The target is a UPF0033 domain-containing protein from Bacillales, possibly a single domain of it: MTARIEPDHTYDAGPTGCGELIMNLFLTMKKMRNEQVIKVISYDPGAREDIPAWCRLQNHLLLKREDEGKVSQYYIQKKMSHR

The starting binder is a nanobody, numbered sequentially rather than by an antibody scheme: EVQLVESGGGLVQPGGSLRLSCAASGFTFSTYAMGWFRQAPGQEREFVALINSSGSVTDYSDSAKGRFTISRDNAKNTVYLQMNSLKPEDTGVYFCAAARPGTILSRAGDYDYWGQGTQVTVSS

In silico complex, binder last:
Amino acid sequence: MTARIEPDHTYDAGPTGCGELIMNLFLTMKKMRNEQVIKVISYDPGAREDIPAWCRLQNHLLLKREDEGKVSQYYIQKKMSHR
Amino acid sequence: EVQLVESGGGLVQPGGSLRLSCAASGFTFSTYAMGWFRQAPGQEREFVALINSSGSVTDYSDSAKGRFTISRDNAKNTVYLQMNSLKPEDTGVYFCAAARPGTILSRAGDYDYWGQGTQVTVSS
């Protein structure tokens, strides 16, 4: 009974550190419309803590996380506006 | 010099299958994500399928899901698109493309390198 989440964008973050990952994700998501879903491919194990925390700070919804080995995928729905 | 060379296109009847290949050279293939896009006459290039650098993550357009499979062989510097259950609507020129890290892979405008394309025609 699991609904599929269809992203509007699939973003490959590449092999970056946690600070760079979050900054690049922020800049990428600024270009998105509200309510769109981005699928983020991350290669940084720190993302498992940093992306959920960042979503809470930005008031975005972390809909789903999928792990395959060292690669993780995060489905994030953009919500209104950064303060 | 970067080159992406598609092959495997052709004429096929509805319901048929084709396997496209894209041979890459001139860059470090294993660090690039790859995508397949298609273009019908008079239309913009349309996203079909993507695969990350290791091959562990794939995604497809709604029209491709369930029928097409993208894969890659990093030892051979090649990306593939297996197309099954082909429909006339799949007709077009198919392009492979390569993107550096930090890219939206589902958008054509964000890819760094493009092949010249291979024609796929699905017609009775």

The site spans target strands and neighbouring loops. The binder's CDR3 pairs its backbone with target Thr10 and Asp12, while CDR2 meets target Lys39, Ile41 and Tyr43. Every structure and binding effect here is computed, not measured.

What does V57I/I104L do to the starting design?

Prediction: It ranks worse. Originally, binder Val57 rests on target Ile41 and Gln73, and binder Ile104 on target His9, Tyr11 and Thr28. The variant cannot be placed reliably. Both replacements stay hydrophobic, so shape may matter.

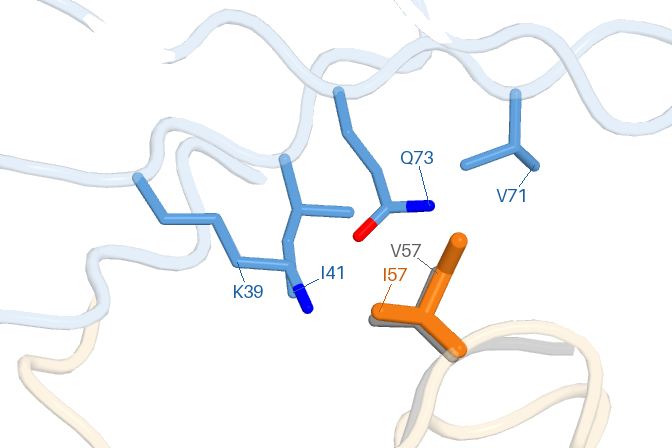
V57I, old side chain gray and new orange, with target Lys39, Ile41 and Gln73 in blue. Throughout, dashed lines are the polar contacts of just the one model drawn; the text goes by what most predictions agree on, which may be fewer bonds.

How does S56R/S106T fare?

Prediction: It ranks about the same and is not kept. Binder Ser56 only grazes target Glu68, whereas arginine lies against it and hydrogen-bonds to its backbone. Binder Thr106 preserves serine's bond to the target Thr10 backbone. Binder Ile104 loses target Tyr11, perhaps offsetting the new contact.

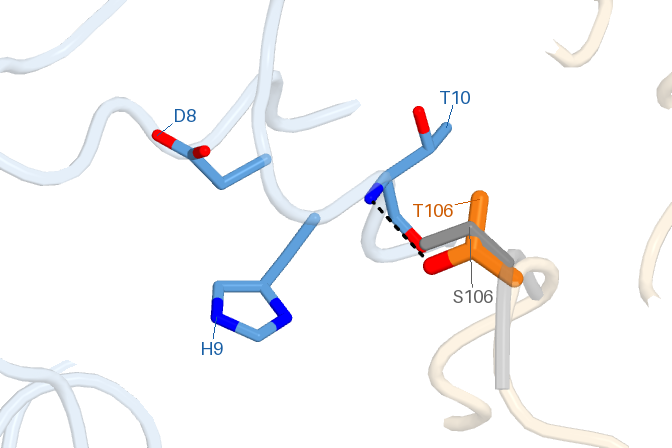
S106T beside target Asp8, His9 and Thr10.

What follows from I104Q/L105Q?

Prediction: A large loss, with no dependable pose. Binder Ile104 and Leu105 supply hydrophobic surface, the leucine lying against target Asp12. Polar, flexible glutamines probably fit these places poorly.

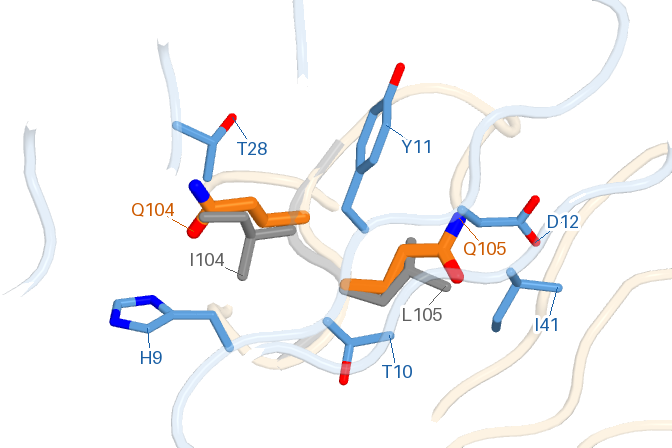
I104Q/L105Q with target His9, Thr10, Tyr11, Asp12 and Thr28.

Where does S53V/R100F/P101Y rank?

Prediction: It ranks better and becomes the best design so far. Binder Val53 sits against target Tyr43, which serine only brushes. Binder Tyr101 extends proline's contact with target Gly14 and Pro15 to Ala13 and Thr16, plausibly because a broad ring covers more of this loop. Neither residue at binder position 100 makes lasting contact. All three replacements carry forward, their shares unresolved.

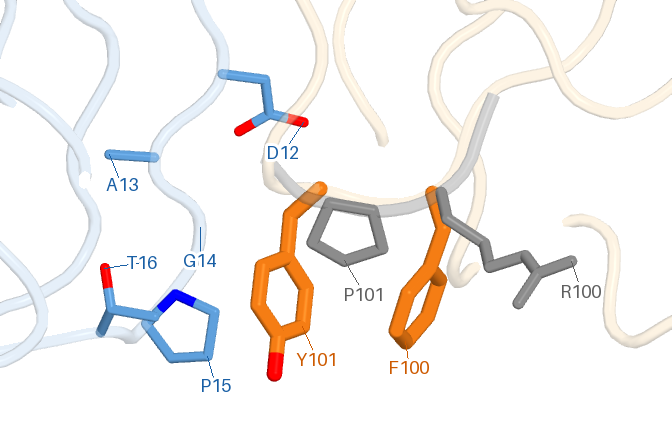
R100F/P101Y with target Asp12 through Thr16.

What about T103N/I104Q?

Prediction: This design ranks far worse, and its placement is uncertain. Binder Thr103 bonds to target Asp12 through its backbone, which asparagine could also do. Glutamine at binder position 104 again accompanies a loss, making it the likelier cause, though it is not isolated.

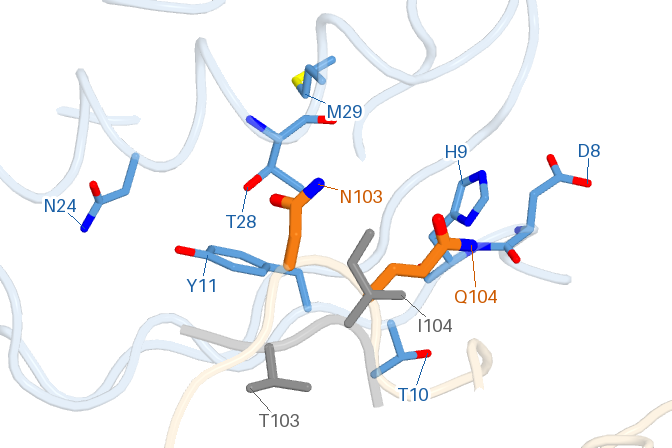
T103N/I104Q laid onto the earlier pose, with target His9, Tyr11 and Thr28.

How does N52L/D59G compare?

Prediction: The loss is large. Binder Asn52 hydrogen-bonds to target Tyr43, while binder Asp59 bonds to target Thr10 and forms a salt bridge with Lys39. No trustworthy pose emerges, but neither leucine nor glycine has the polar side chain these interactions require.

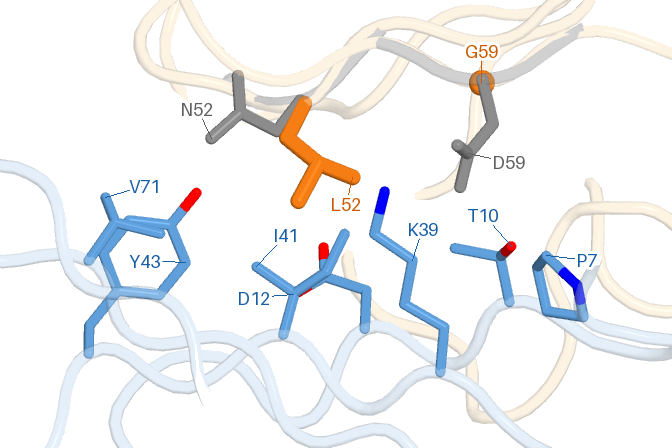
N52L/D59G laid onto the earlier pose, with target Thr10, Lys39 and Tyr43.

What happens with S56G/V57A?

Prediction: It ranks far worse, without a settled pose. Alanine probably cannot fill the space binder Val57 occupies against target Ile41 and Gln73. Binder Ser56 hardly reaches the target, but glycine there might loosen CDR2.

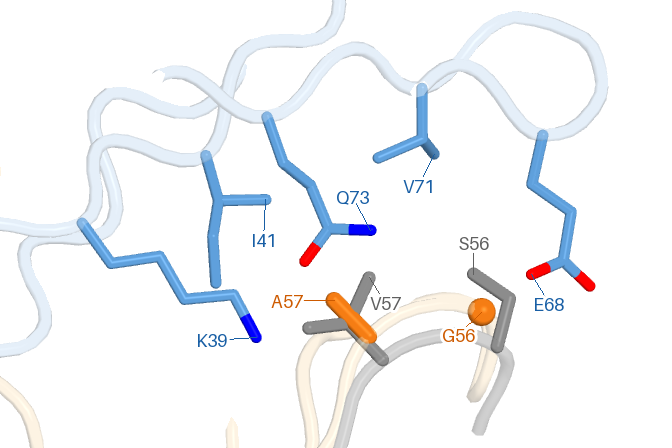
S56G/V57A near target Ile41, Glu68, Val71 and Gln73.

And L50F/N52S?

Prediction: A large loss follows, and the new contacts are unknown. Phenylalanine may crowd target Thr10, where binder Leu50 fits, and serine may be too short to reproduce the bond from binder Asn52 to target Tyr43.

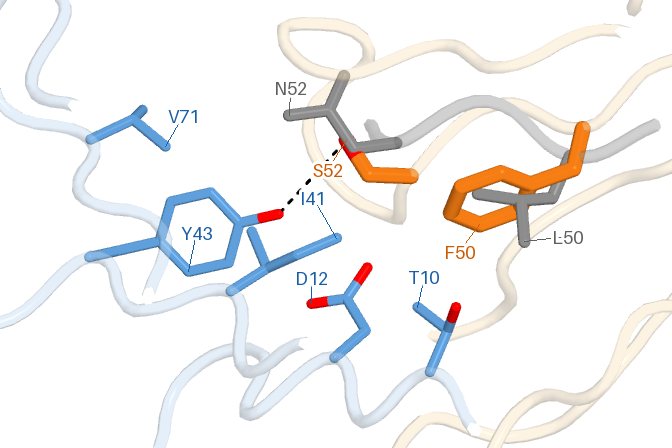
L50F/N52S near target Thr10, Ile41 and Tyr43.

What does V57Y/T103V/L105T bring?

Prediction: It ranks far worse and cannot be positioned with confidence. Tyrosine may be too bulky for binder Val57's place on target Ile41, while threonine offers target Asp12 less surface than binder Leu105. The backbone bond from binder position 103 to target Asp12 says little about valine's effect.

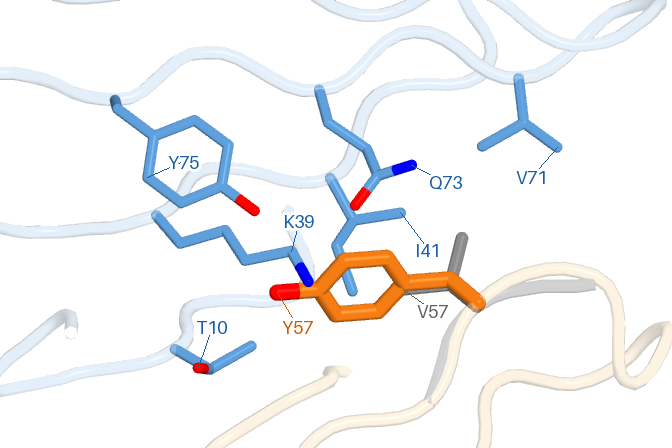
V57Y laid onto the earlier pose, with target Ile41, Gln73 and Tyr75.

Where does D59P/L105Y/R107G land?

Prediction: Another large loss, with no credible pose. Proline removes the binder charge that pairs with target Lys39 and may distort the strand. Tyrosine adds bulk where binder Leu105 meets target Thr10 and Asp12. Binder Arg107 only skims target His9 and Lys31, so it has little contact to lose.

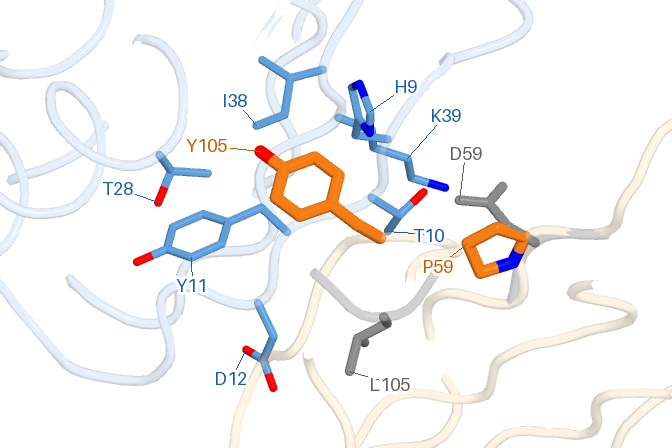
D59P/L105Y laid onto the earlier pose, with target Thr10, Asp12 and Lys39.

What is the effect of Y101T/I104P?

Prediction: It ranks far worse, its pose unresolved. Threonine gives up the binder ring covering target Ala13 through Thr16. Proline replaces the side chain reaching target Thr28 and may bend the CDR3 stretch that pairs with the target strand.

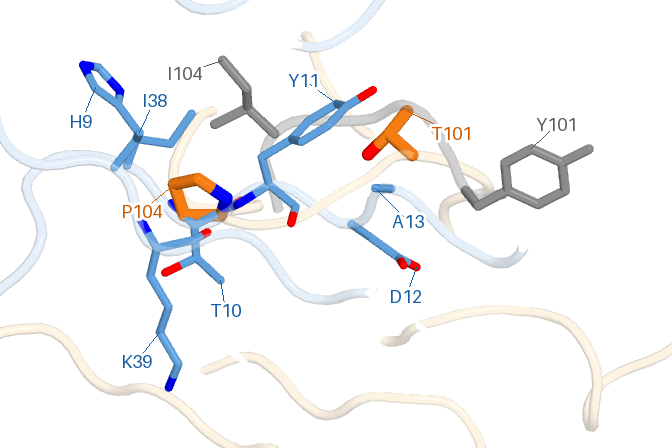
Y101T/I104P laid onto the earlier pose, with target His9 through Ala13.

How about N52G/Y101F?

Prediction: The loss is large, and no reliable complex emerges. Phenylalanine retains a ring for the target loop around Pro15, whereas glycine deletes the side chain bonding to target Tyr43. That casts suspicion on N52G, although the missing tyrosine hydroxyl could also matter.

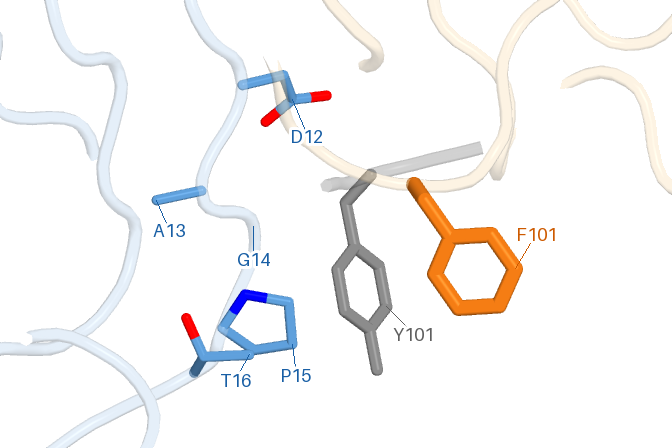
Y101F laid onto the earlier pose, with target Asp12 through Thr16.

What comes of D59E/T103N?

Prediction: A large gain makes this the best design so far. Binder Glu59 gives up aspartate's bond to target Thr10 but keeps the salt bridge with target Lys39, adds one with Arg4 and rests on Pro7. Its extra reach seems to suit these two positive residues, despite the like charge of target Glu6 nearby. Binder Thr58 also gains a backbone hydrogen bond to target Lys39, while binder Asn103 keeps threonine's backbone bond to target Asp12. The contacts point toward D59E without isolating it, and both replacements carry forward.

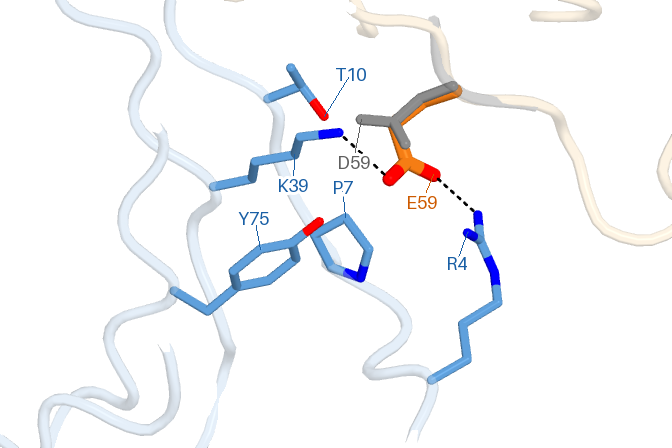
D59E with target Arg4, Pro7, Thr10 and Lys39.

How does Y101P/N103V/G109E rank?

Prediction: It ranks worse. Binder Pro101 merely grazes target Asp12 and Gly14, giving up tyrosine's broad cover. Binder Val103 keeps the backbone bond, and position 109 makes no steady contact either way. Binder Val53 also loses target Tyr43, and binder Lys65 its salt bridge with target Glu6.

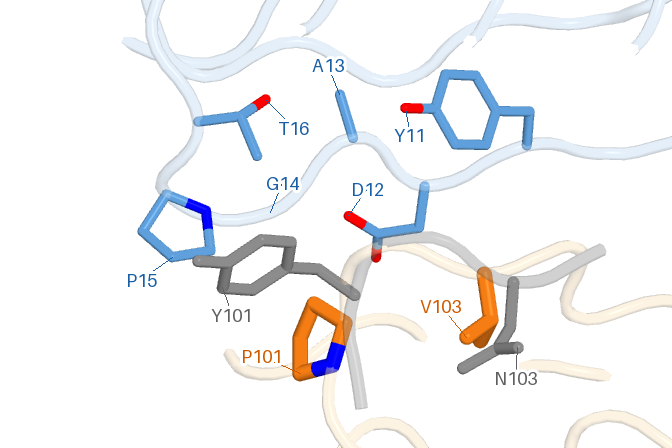
Y101P/N103V with target Tyr11 through Thr16.

And Y101P/N103V by itself?

Prediction: Again a loss, so G109E is not needed to cause one. Binder Val103 still bonds to target Asp12, but Pro101 covers little of the target loop and binder Val53 again leaves target Tyr43. Reduced packing is a plausible shared explanation.

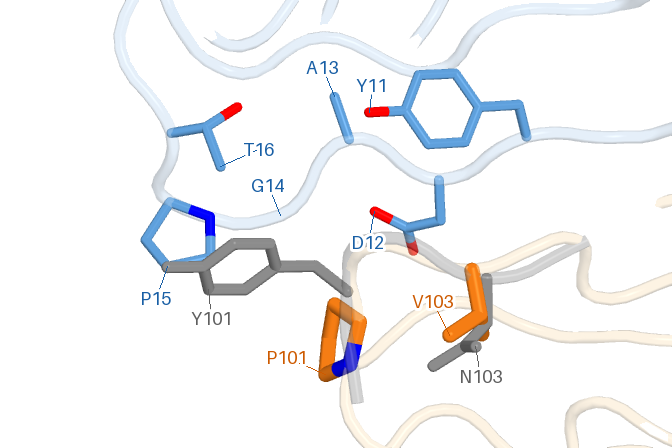
Y101P/N103V near target Asp12, Gly14 and Pro15.

What does Y101F/G102K/I104V do?

Prediction: It ranks far worse, with no convincing placement. Binder Gly102 pairs backbones with target Asp12, possibly leaving no room for lysine. Valine shortens binder Ile104, which now leans only on target Thr28, and phenylalanine removes the hydroxyl of binder Tyr101.

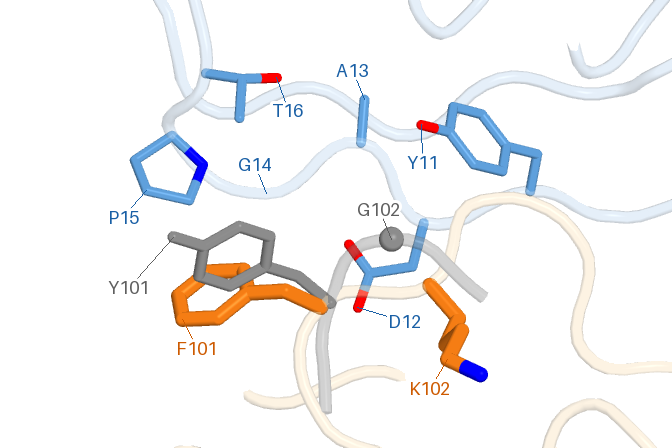
Y101F/G102K laid onto the earlier pose, with target Tyr11 through Thr16.

What if V53S/Y101P/N103T restores three starting residues?

Prediction: The design ranks worse. Binder Ser53 loses valine's hold on target Tyr43, binder Pro101 only brushes the target loop, and binder Glu59 no longer lies snugly against target Lys39. Binder Thr103 keeps the backbone bond to target Asp12, so lost packing again seems responsible.

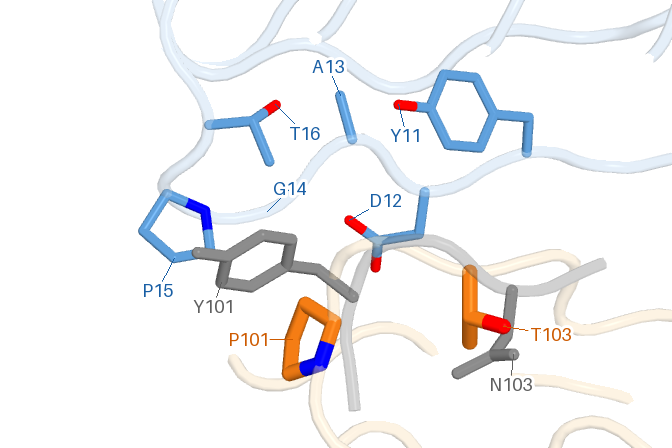
Y101P/N103T near target Asp12, Gly14 and Pro15.

How does L50I/G102D/S106G fare?

Prediction: A large loss, with the pose in doubt. Aspartate at binder position 102 would bring bulk and like charge toward target Asp12. Glycine removes the hydroxyl of binder Ser106, a bonding partner of the target Thr10 backbone, and isoleucine reshapes binder Leu50's contact with that same residue.

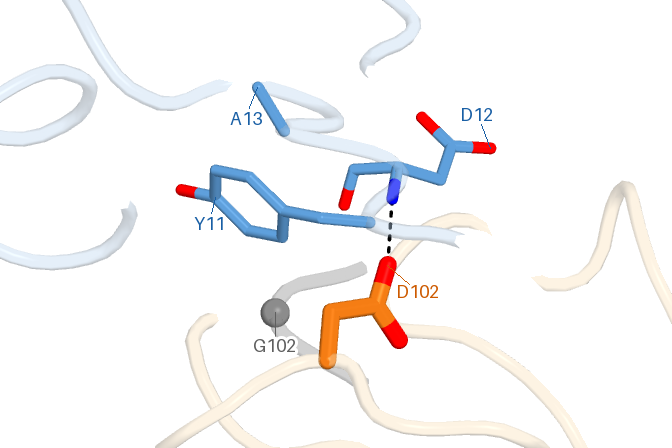
G102D beside target Tyr11, Asp12 and Ala13.

What results from Y101W/I104R/L105N?

Prediction: It ranks far worse, and its contacts cannot be read reliably. Arginine and asparagine replace hydrophobic binder side chains facing target Thr28 and Asp12, probably spoiling their fit. Tryptophan may also be too large for tyrosine's place on the target loop.

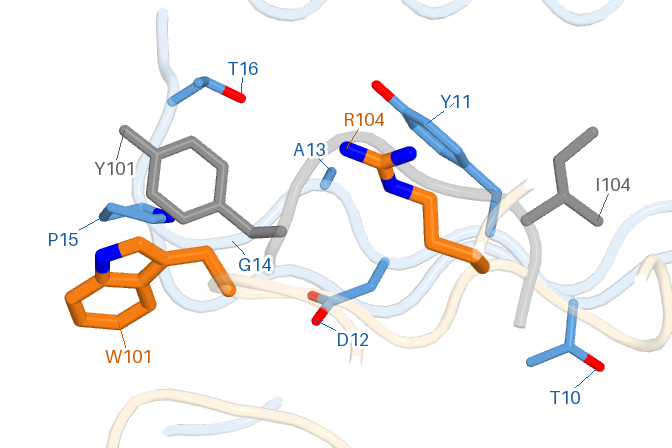
Y101W/I104R laid onto the earlier pose, with target Thr10 through Thr16.

The best design overall carries S53V/D59E/R100F/P101Y/T103N and ranks far better than the start, with a moderately confident predicted interface. Its sequence is: EVQLVESGGGLVQPGGSLRLSCAASGFTFSTYAMGWFRQAPGQEREFVALINVSGSVTEYSDSAKGRFTISRDNAKNTVYLQMNSLKPEDTGVYFCAAAFYGNILSRAGDYDYWGQGTQVTVSS

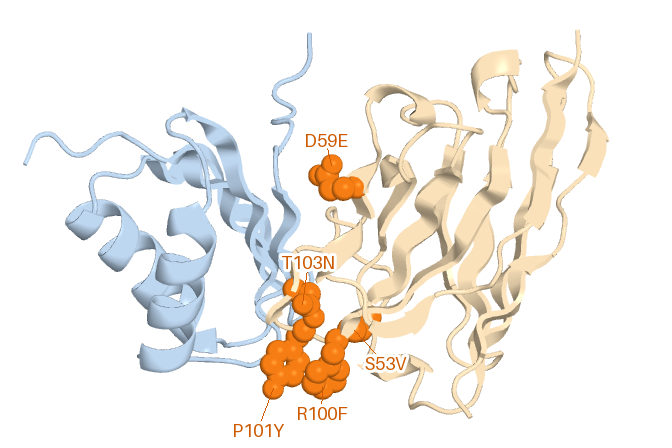
The final complex, target pale blue and binder pale orange, with side chains that differ from the start as orange spheres.

Against this target, the predictions favor a binder whose CDR3 backbone pairs with target Thr10 and Asp12. The preferred loop has Tyr101 covering target Ala13 through Thr16, a tiny Gly102, hydrophobic Ile104 and Leu105, and a small hydroxyl side chain at 106. Binder position 103 keeps its backbone bond as threonine, valine or asparagine, the last appearing in the best design.

In CDR2, they favor Leu50 on target Thr10, polar Asn52 and hydrophobic Val53 at target Tyr43, compact Val57 on target Ile41, and Glu59 reaching target Arg4 and Lys39. Since replacements come in groups, the cautions are inferences: in the binder, avoid proline at 101, charged bulk at 102, polar residues at 104 and 105, resizing Val57, and removing the polar groups at 52 and 59.